The target is UPF0235 protein ENW23_15990 from Verrucomicrobiota.

Target sequence: MARVDGRRTFLERSFQTIATMNPAWLNPSSDFVTISIKVQPRAAQNAVRDTGGPELHVRLTAPPVDNEANVELVRFFAKLLDCPRNSIQIRRGHSSRHKVVEIRGLTPDLIVNRLLANKD

Starting binder: DESAEEREARLRAAFRRNFKANYPQYRRIVEEEAEEAGEEIDDEMMDEIMVELYEYLLEMALAAQ

Predicted structure:
């Protein structure tokens, strides 16, 4: 913070808020975290991309309406998050590219850091 | 296979894309905090603030690697 004076304390609050806020696609609850995602099918490889919107974009090699794609999504997230697959559940959108994924046992910060550190 | 320099360039490019995507939300947060503090921000001040925010967040992102 290069400009810290009495009139500039709102900048420090702004920067701290931005640095610590949850993405629009992540909603914590008391027992779990949910993530709103949009699956982009027929990709060359599985990948995660944050677009700044209300859904995290997840590229998968398979189409999203296939049960195999849902299994692959759970396996992919479990690998990225370094957590058991049974900690991850698709809550909504089993046959849709727009899905809500529930994650148990991880904090919001850890989820964001691990999902967004992946390589394209 | 990927050099450290190539990895850093890729990470910086990914960060730039993510910052650009989130720019409207970051601007809104700064405007709201300024309003609560009774401060007015013109376009030139906002541009300067966004450069400072970019550098702040990038430093944090690189340190987290």
């Amino acid at each position: 913070m290069a400009r810290v004076d009495g009139r500039r304390t709102f900048l420090e609050r702004s920067f701290q808020t931005i640095a610590t806020m949850n993405p629009a696609w992540l909603n914590p609850s008391s027992d779990f975290v949910t993530i709103s995602i949009k699956v982009q099918p027929r990709a060359a490889q599985n990948a995660v991309r944050d677009t700044g919107g209300p859904e995290l974009h997840v590229r998968l090699t398979a189409p999203p309406v296939d049960n195999e794609a849902n299994v692959e999504l759970v396996r992919f997230f479990a690998k990225l998050l370094d957590c058991p697959r049974n900690s991850i559940q698709i809550r909504r959108g089993h046959s849709s590219r727009h899905k809500v994924v529930e994650i148990r046992g991880l904090t919001p910060d850890l989820i964001v850091n691990r999902l967004l550190a992946n390589k394209d | 296979d990927e050099s450290a320099e190539e990895r850093e360039a890729r990470l910086r490019a990914a960060f730039r894309r993510n910052f650009k995507a989130n720019y409207p939300q970051y601007r809104r947060i700064v405007e709201e905090e300024a309003e609560e503090a009774g401060e007015e921000i013109d376009d030139e001040m906002m541009d300067e603030i966004m450069v400072e925010l970019y550098e702040y967040l990038l430093e944090m992102a690189l340190a987290a690697q």

All structures and binding effects described here are predicted by computation, and none has been measured in a laboratory.

## Step 1: R17K, A21F, L53F

In the binder's first helix, R17 forms a salt bridge with target D120 while lying near the like-charged R49, and A21 rests on target T51. In its second helix, L53 touches target F15 and I18. Following these mutations, the predicted complex is less stable, so the starting design remains the baseline.

F53 additionally reaches target L11 and S14, while K17 and F21 now meet target N27 and P28. Binder I49, L57 and M60 lose their respective contacts with target F15, I18 and A19, suggesting that the added bulk disturbs the fit.

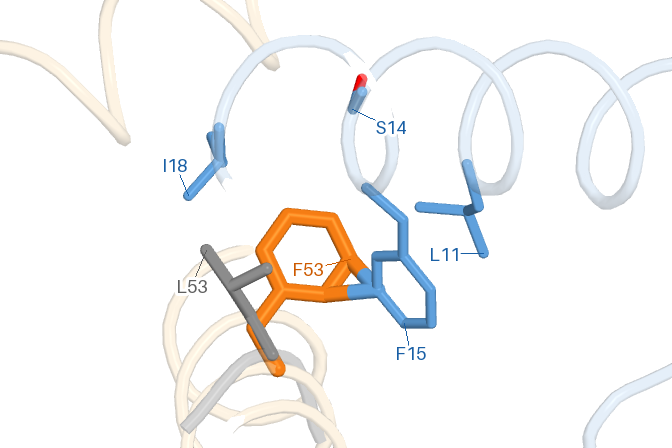
L53F beside target L11, S14, F15 and I18, with the old binder overlaid on the new pose (old side chain gray, new orange, target blue). Dashes in these pictures mark polar contacts in a single prediction; a bond that most other predictions lack is treated as absent in the text.

## Step 2: V30K

Binder V30, in the first helix, only grazes target F10 and S14. V30K is expected to weaken binding greatly.

The variant cannot be placed reliably on the target. A long, charged side chain is probably hard to accommodate beside this largely nonpolar surface.

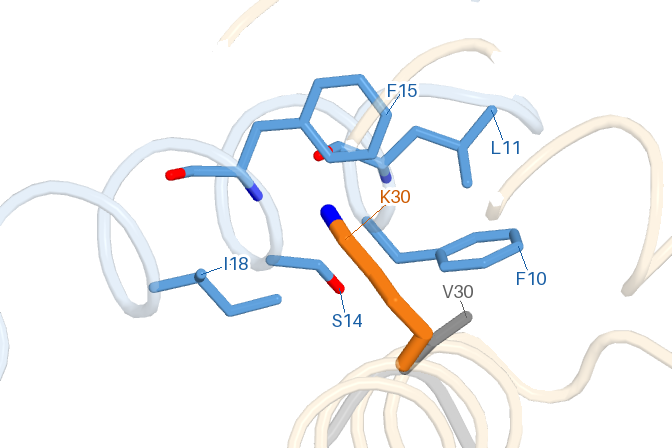
V30K overlaid on the baseline pose, near target F10, L11, S14, F15 and I18.

## Step 3: A21G, N22G, I29Y

Binder A21 touches target T51, N22 brushes target D50 and G52, and I29 lies against target S14, T17, I18 and M21. Incorporating these mutations is predicted to reduce affinity.

No dependable binding mode emerges. Adjacent glycines may loosen the helix, or tyrosine may be too large for the isoleucine's place.

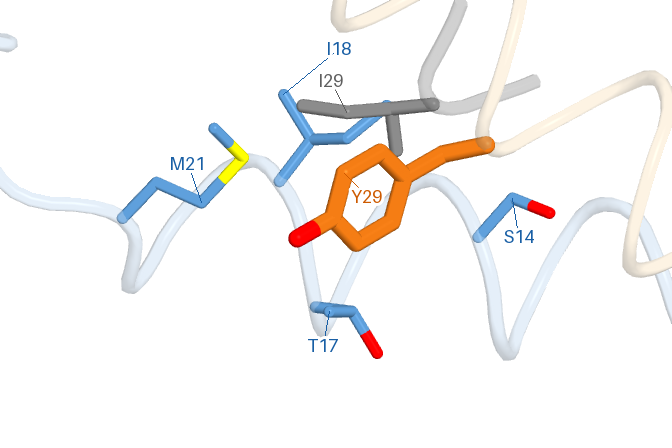
I29Y with target S14, T17, I18 and M21.

## Step 4: R17Q, Y26V, E48W

Binder R17 pairs with target D120, Y26 covers target I18 and M21, and E48 has no consistent partner. Predicted binding after these mutations is sharply reduced.

The variant's placement is uncertain. Losing the tyrosine's broad surface is a plausible cause, though glutamine also cannot keep the salt bridge.

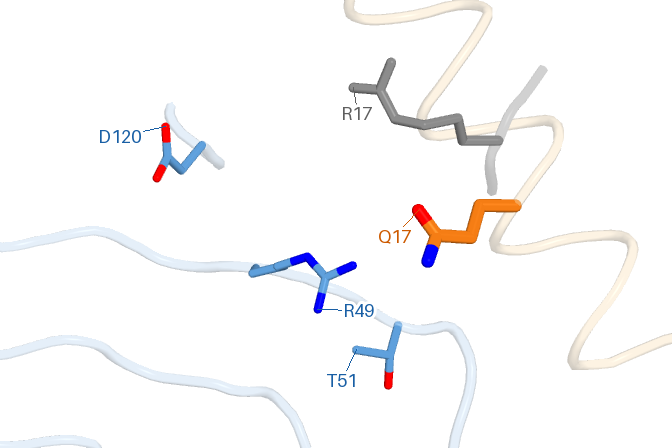
R17Q with target R49, T51 and D120.

## Step 5: I41W

Binder I41, in the loop between the helices, rests against target F10. The computed effect of I41W on binding is favorable, and this variant becomes the baseline.

The tryptophan makes no lasting target contact. Elsewhere, binder R10 gains a hydrogen bond to the backbone of target A117, while binder A14 and N18 meet target A117 and L116, respectively. The benefit seems indirect, perhaps a change in how the helices sit.

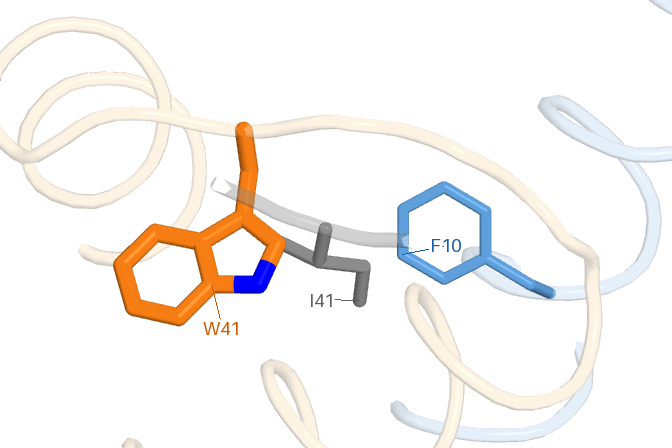
I41W with target F10.

## Step 6: N22R, M45R, M60K

Binder N22 now hydrogen-bonds to target D50, while M45 and M60, in the second helix, touch target F10 and A19, respectively. Following these mutations, the modelled complex is less stable.

R22 forms a salt bridge with target D50 and touches P23, R45 leaves the target, and K60 still meets target A19. Lysine may suit that nonpolar spot poorly, but its effect is not isolated.

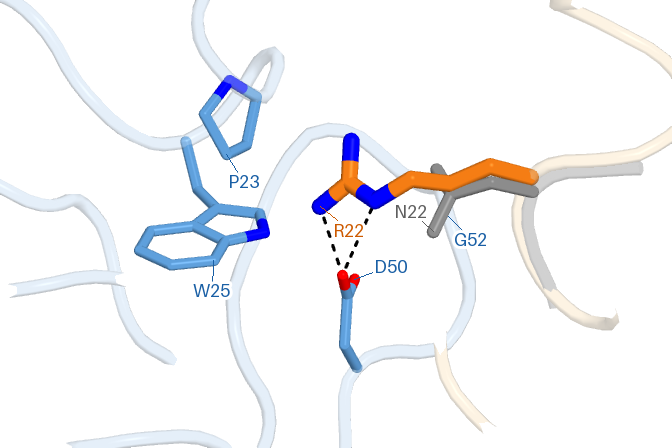
N22R with target P23, W25, D50 and G52.

## Step 7: A21R, E31R, A37G

Along the binder's first helix, A21 touches target T51, E31 has no regular partner, and A37 sits against target F10. These mutations are expected to weaken binding substantially.

The variant finds no convincing position. Glycine removes a methyl group from beside target F10 and may fray the helix, although either arginine could also contribute.

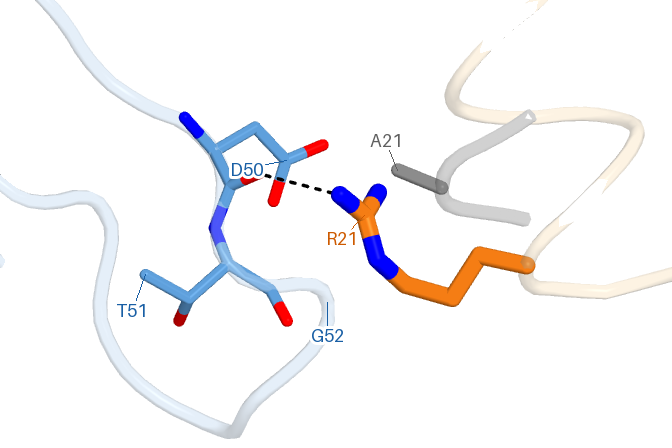
A21R with target D50, T51 and G52.

## Step 8: R17F, A34V, A37E

Binder R17 lies near the like-charged target R49, and A34 and A37 both contact target F10. Incorporating these mutations is predicted to reduce affinity greatly.

F17 lies against target R49 and D50. V34 and E37 still touch target F10, and E37 adds a salt bridge to target R13. However, the binder shifts and its N22 loses the hydrogen bond to target D50. Larger side chains around F10 may prevent a close approach.

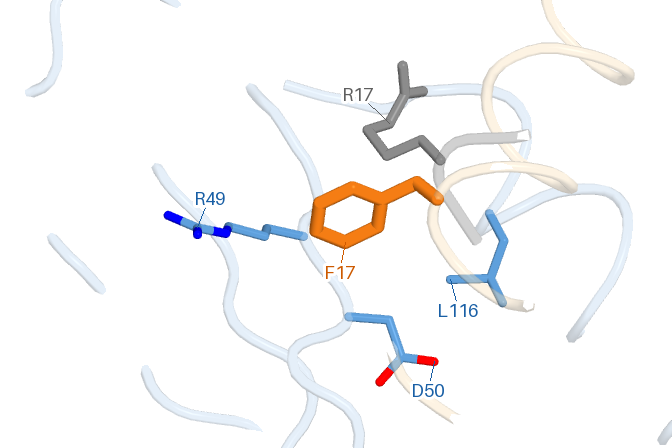
R17F with target R49, D50 and L116.

## Step 9: E33N, M45R, A61F

Binder E33 touches target R13 and S14, forming a salt bridge with the arginine. M45 contacts target F10, and A61, late in the second helix, has no steady partner. Predicted binding after these mutations is greatly improved, and all three enter the baseline.

N33 lies against target F10 and hydrogen-bonds to S14, F61 reaches target A117, and binder N18 gains a hydrogen bond to target D50. R45 sits near target R7, a likely repulsion. The short polar side chain and the new aromatic contact are plausible contributors, but neither is tested alone.

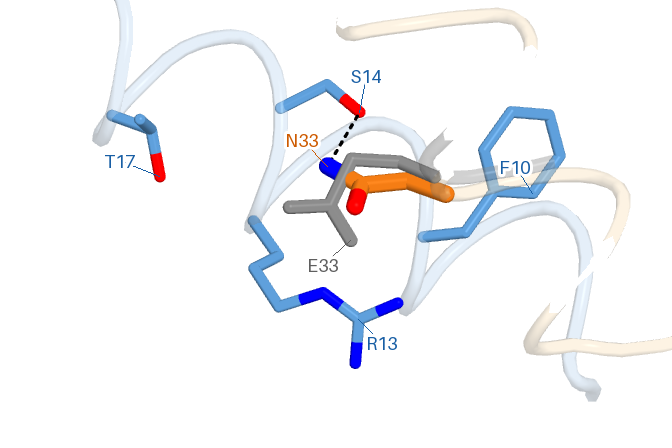
E33N with target F10, R13, S14 and T17.

## Step 10: R17Y, Q25P, A37P

Binder R17 lies near target R49 and pairs with D120, Q25 touches target M21, and A37 touches target F10. The computed effect of these mutations is strongly unfavorable.

No reliable complex is obtained. Proline cannot donate a backbone hydrogen bond, so placing two in the first helix probably distorts it.

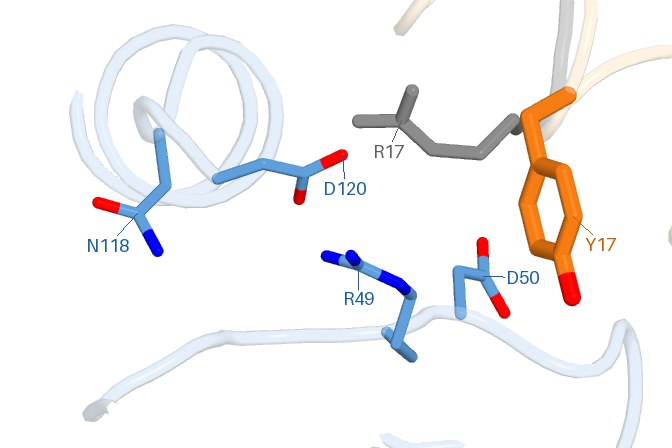
R17Y overlaid on the baseline pose, near target R49, D50, N118 and D120.

## Step 11: N33Q, L57A, F61K

Binder N33 contacts target F10 and S14, L57 covers target I18 and A19, and F61 meets target A117. Following these mutations, the predicted complex is far less stable.

The binding mode becomes uncertain. The second helix gives up considerable hydrophobic surface, and the longer glutamine may misplace the amide that bonds to target S14.

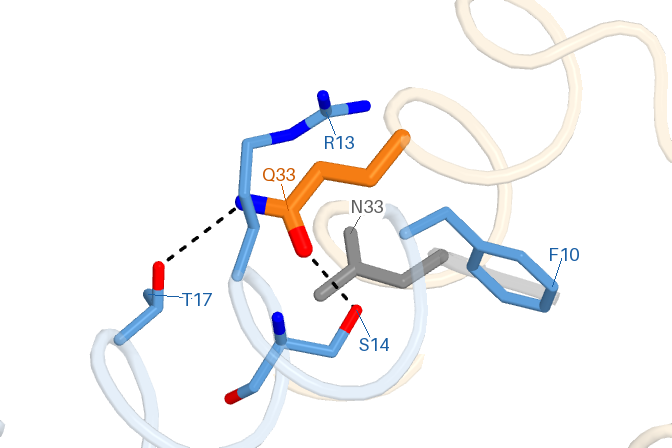
N33Q with target F10, R13, S14 and T17.

## Step 12: N18Y

Binder N18, midway along the first helix, hydrogen-bonds to target D50. N18Y is expected to weaken binding.

The tyrosine rests against target D50 and L116 without that hydrogen bond. In this baseline, the added packing apparently fails to repay the lost polar interaction.

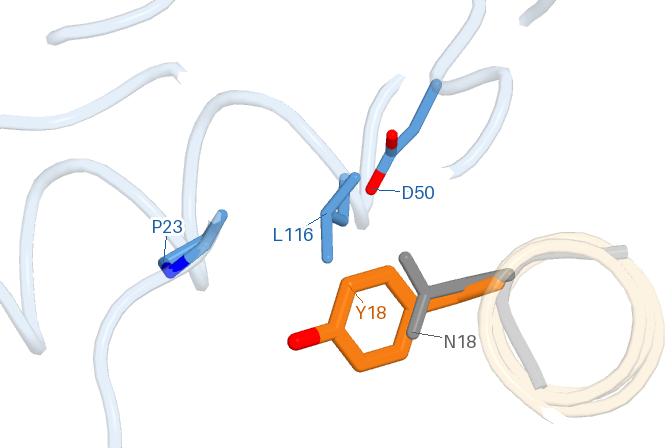
N18Y with target P23, D50 and L116.

## Step 13: I49K, E52Q, L57I

In the binder's second helix, I49 touches target L11 and F15, E52 touches target F15, and L57 touches target I18 and A19. Incorporating these mutations is predicted to reduce affinity sharply.

The variant has no trustworthy placement. A lysine charge against a nonpolar patch is the likeliest problem, though isoleucine's different branching may matter too.

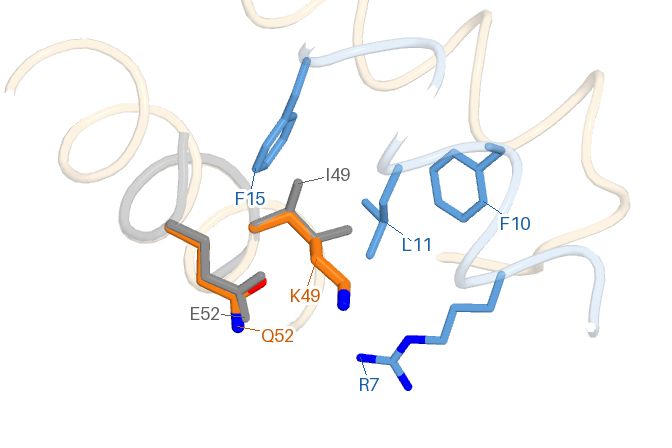
I49K and E52Q overlaid on the baseline pose, near target R7, F10, L11 and F15.

## Step 14: N18R, A21R, N33M

Binder N18 and N33 hydrogen-bond to target D50 and S14, respectively, and A21 touches target T51. Modelled binding after these mutations is much reduced.

R18 touches target L116, R21 bonds to the backbone of target D50, and M33 lies against target R13 and S14. The original hydrogen bonds disappear, as does the one from binder N22 to target D50, and binder L11 leaves target A117. The longer side chains seem to replace well-placed interactions with poorer ones.

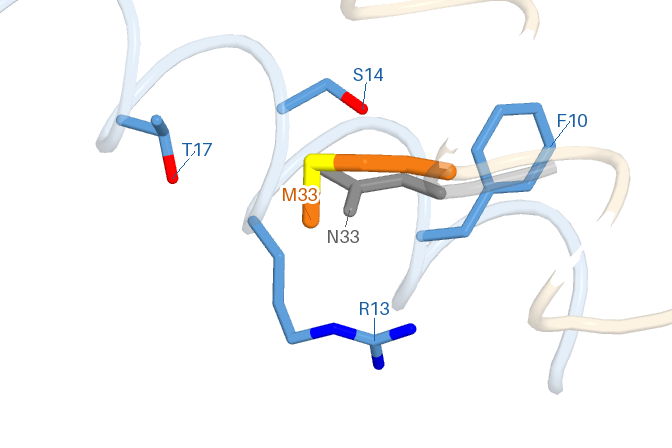
N33M with target F10, R13, S14 and T17.

## Step 15: N18Y, N22R, E52G

Binder N18 and N22 both hydrogen-bond to target D50, and E52 lies against target F15. The computed effect of these mutations is favorable, and all three join the baseline.

Y18 spreads over target D50, V112 and L116, R22 forms a salt bridge with D50, and G52 scarcely reaches target F15. Binder F61 gains target L116, while binder A21 and I49 lose target T51 and F15, respectively.

N18Y alone was predicted to be harmful, so context matters. Arginine may satisfy target D50, freeing tyrosine to pack, although removing the glutamate beside target F15 could also help.

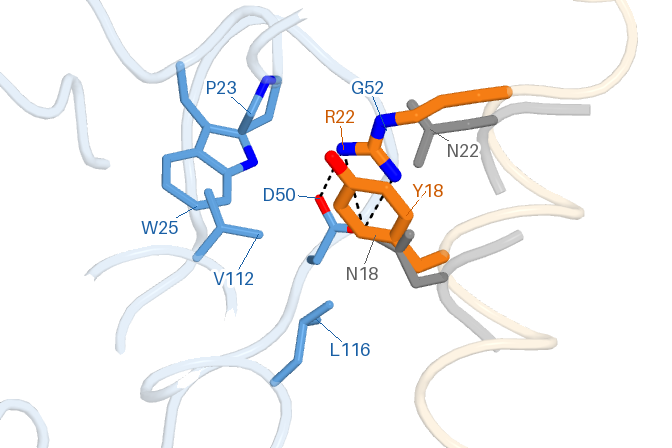
N18Y and N22R with target P23, W25, D50, G52, V112 and L116.

## Step 16: L11M, I49L, Q65M

Binder L11 touches target A117, binder I49 touches target L11, and the binder's terminal Q65 skims target N113 and A117. Following these mutations, the predicted complex is less stable.

M11 and L49 keep their partners, and M65 only brushes target N113. Binder A14 gains target A117, while binder F61 loses target L116. That loss may matter, but the contacts offer no clear explanation.

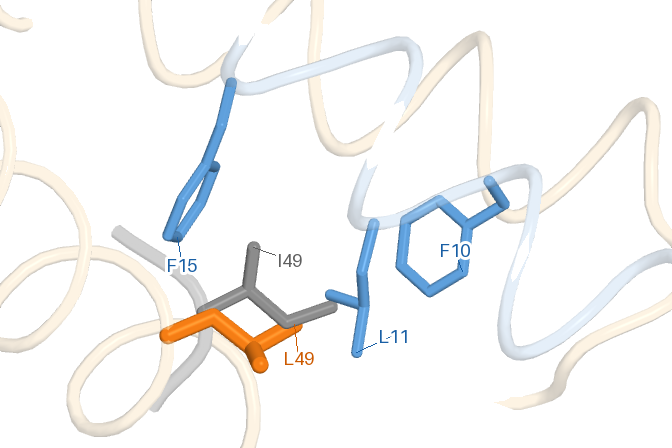
I49L with target F10, L11 and F15.

## Step 17: A34V, E39Q, G52A

Binder A34 touches target F10, and G52 grazes target F15. In the binder's loop, E39 contacts target F10 and holds target R7 through a salt bridge and a backbone hydrogen bond. These mutations are expected to weaken binding.

Q39 no longer engages the target. V34 stays on target F10, binder A52 and I49 meet target F15, and binder Y26 loses target M21. Neutralizing the loop's anchor is a likely cause, though valine may also crowd F10.

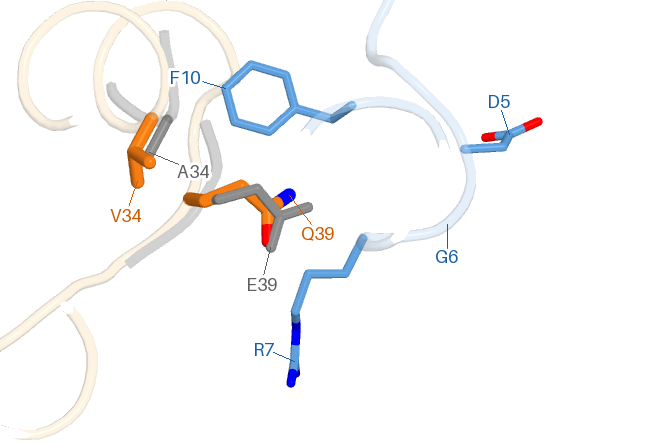
E39Q and A34V with target D5, G6, R7 and F10.

## Step 18: E2S, Y18I, Y56L

Near the binder's N-terminus, E2 touches target K119. Y18 covers target D50, V112 and L116, and Y56 rests on target F15. Incorporating these mutations is predicted to reduce affinity greatly.

S2 loses its partner, I18 retains only target L116, and L56 stays on target F15. Despite some new packing elsewhere, binder R10 loses its bond to target A117, and binder A37 and F61 leave target F10 and L116, respectively. The smaller side chains probably fill the interface less well.

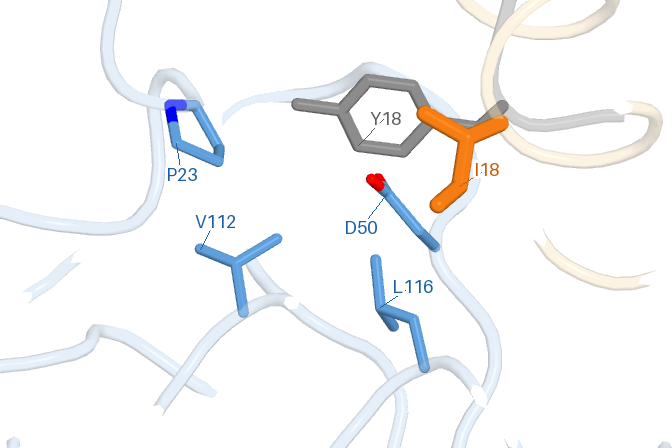
Y18I with target P23, D50, V112 and L116.

## Step 19: G52M

Binder G52 makes only glancing contact with target F15. Predicted binding after G52M is essentially unchanged, and the baseline keeps its glycine.

Methionine does lie against target F15, but the extra contact apparently adds little.

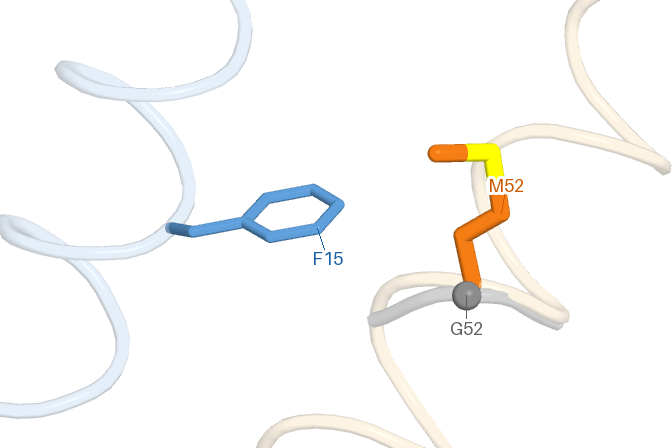
G52M with target F15.

## What the predictions favor

The best design comes from step 15 and carries N18Y, N22R, E33N, I41W, M45R, E52G and A61F. It is predicted to bind far better than the start, with a confidently modelled interface.

Final binder: DESAEEREARLRAAFRRYFKARYPQYRRIVEENAEEAGEEWDDERMDEIMVGLYEYLLEMFLAAQ

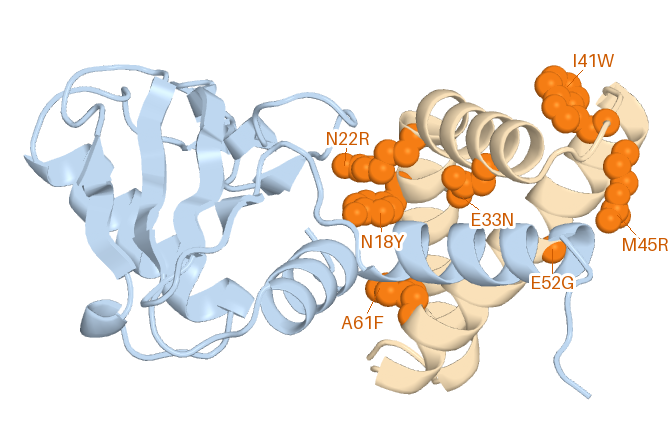
The final complex, with the target pale blue, the binder pale orange and side chains that differ from the start as orange spheres.

The predictions favor hydrophobic coverage of target L11, F15, I18, A19 and M21, supplied by binder Y26, I29, I49, L53, Y56, L57 and M60. Around target F10, they favor alanines at binder positions 34 and 37, with N33 hydrogen-bonding to target S14. A second patch, target V112, N113, L116 and A117, accommodates binder L11 and the aromatic Y18 and F61.

Polar anchors complete the fit: binder R22 pairs with target D50, E39 with target R7, and E36 with target R13, while binder R10 bonds to the backbone of target A117. Binder Y18 is favored only in combination with R22 and G52. W41 seems to help indirectly, and position 52 accepts glycine or methionine.

The predictions argue against lysine at binder position 30 and, less directly because mutations came in groups, against charges on the nonpolar face, prolines in the first helix, crowding target F10 and shrinking the large hydrophobic side chains.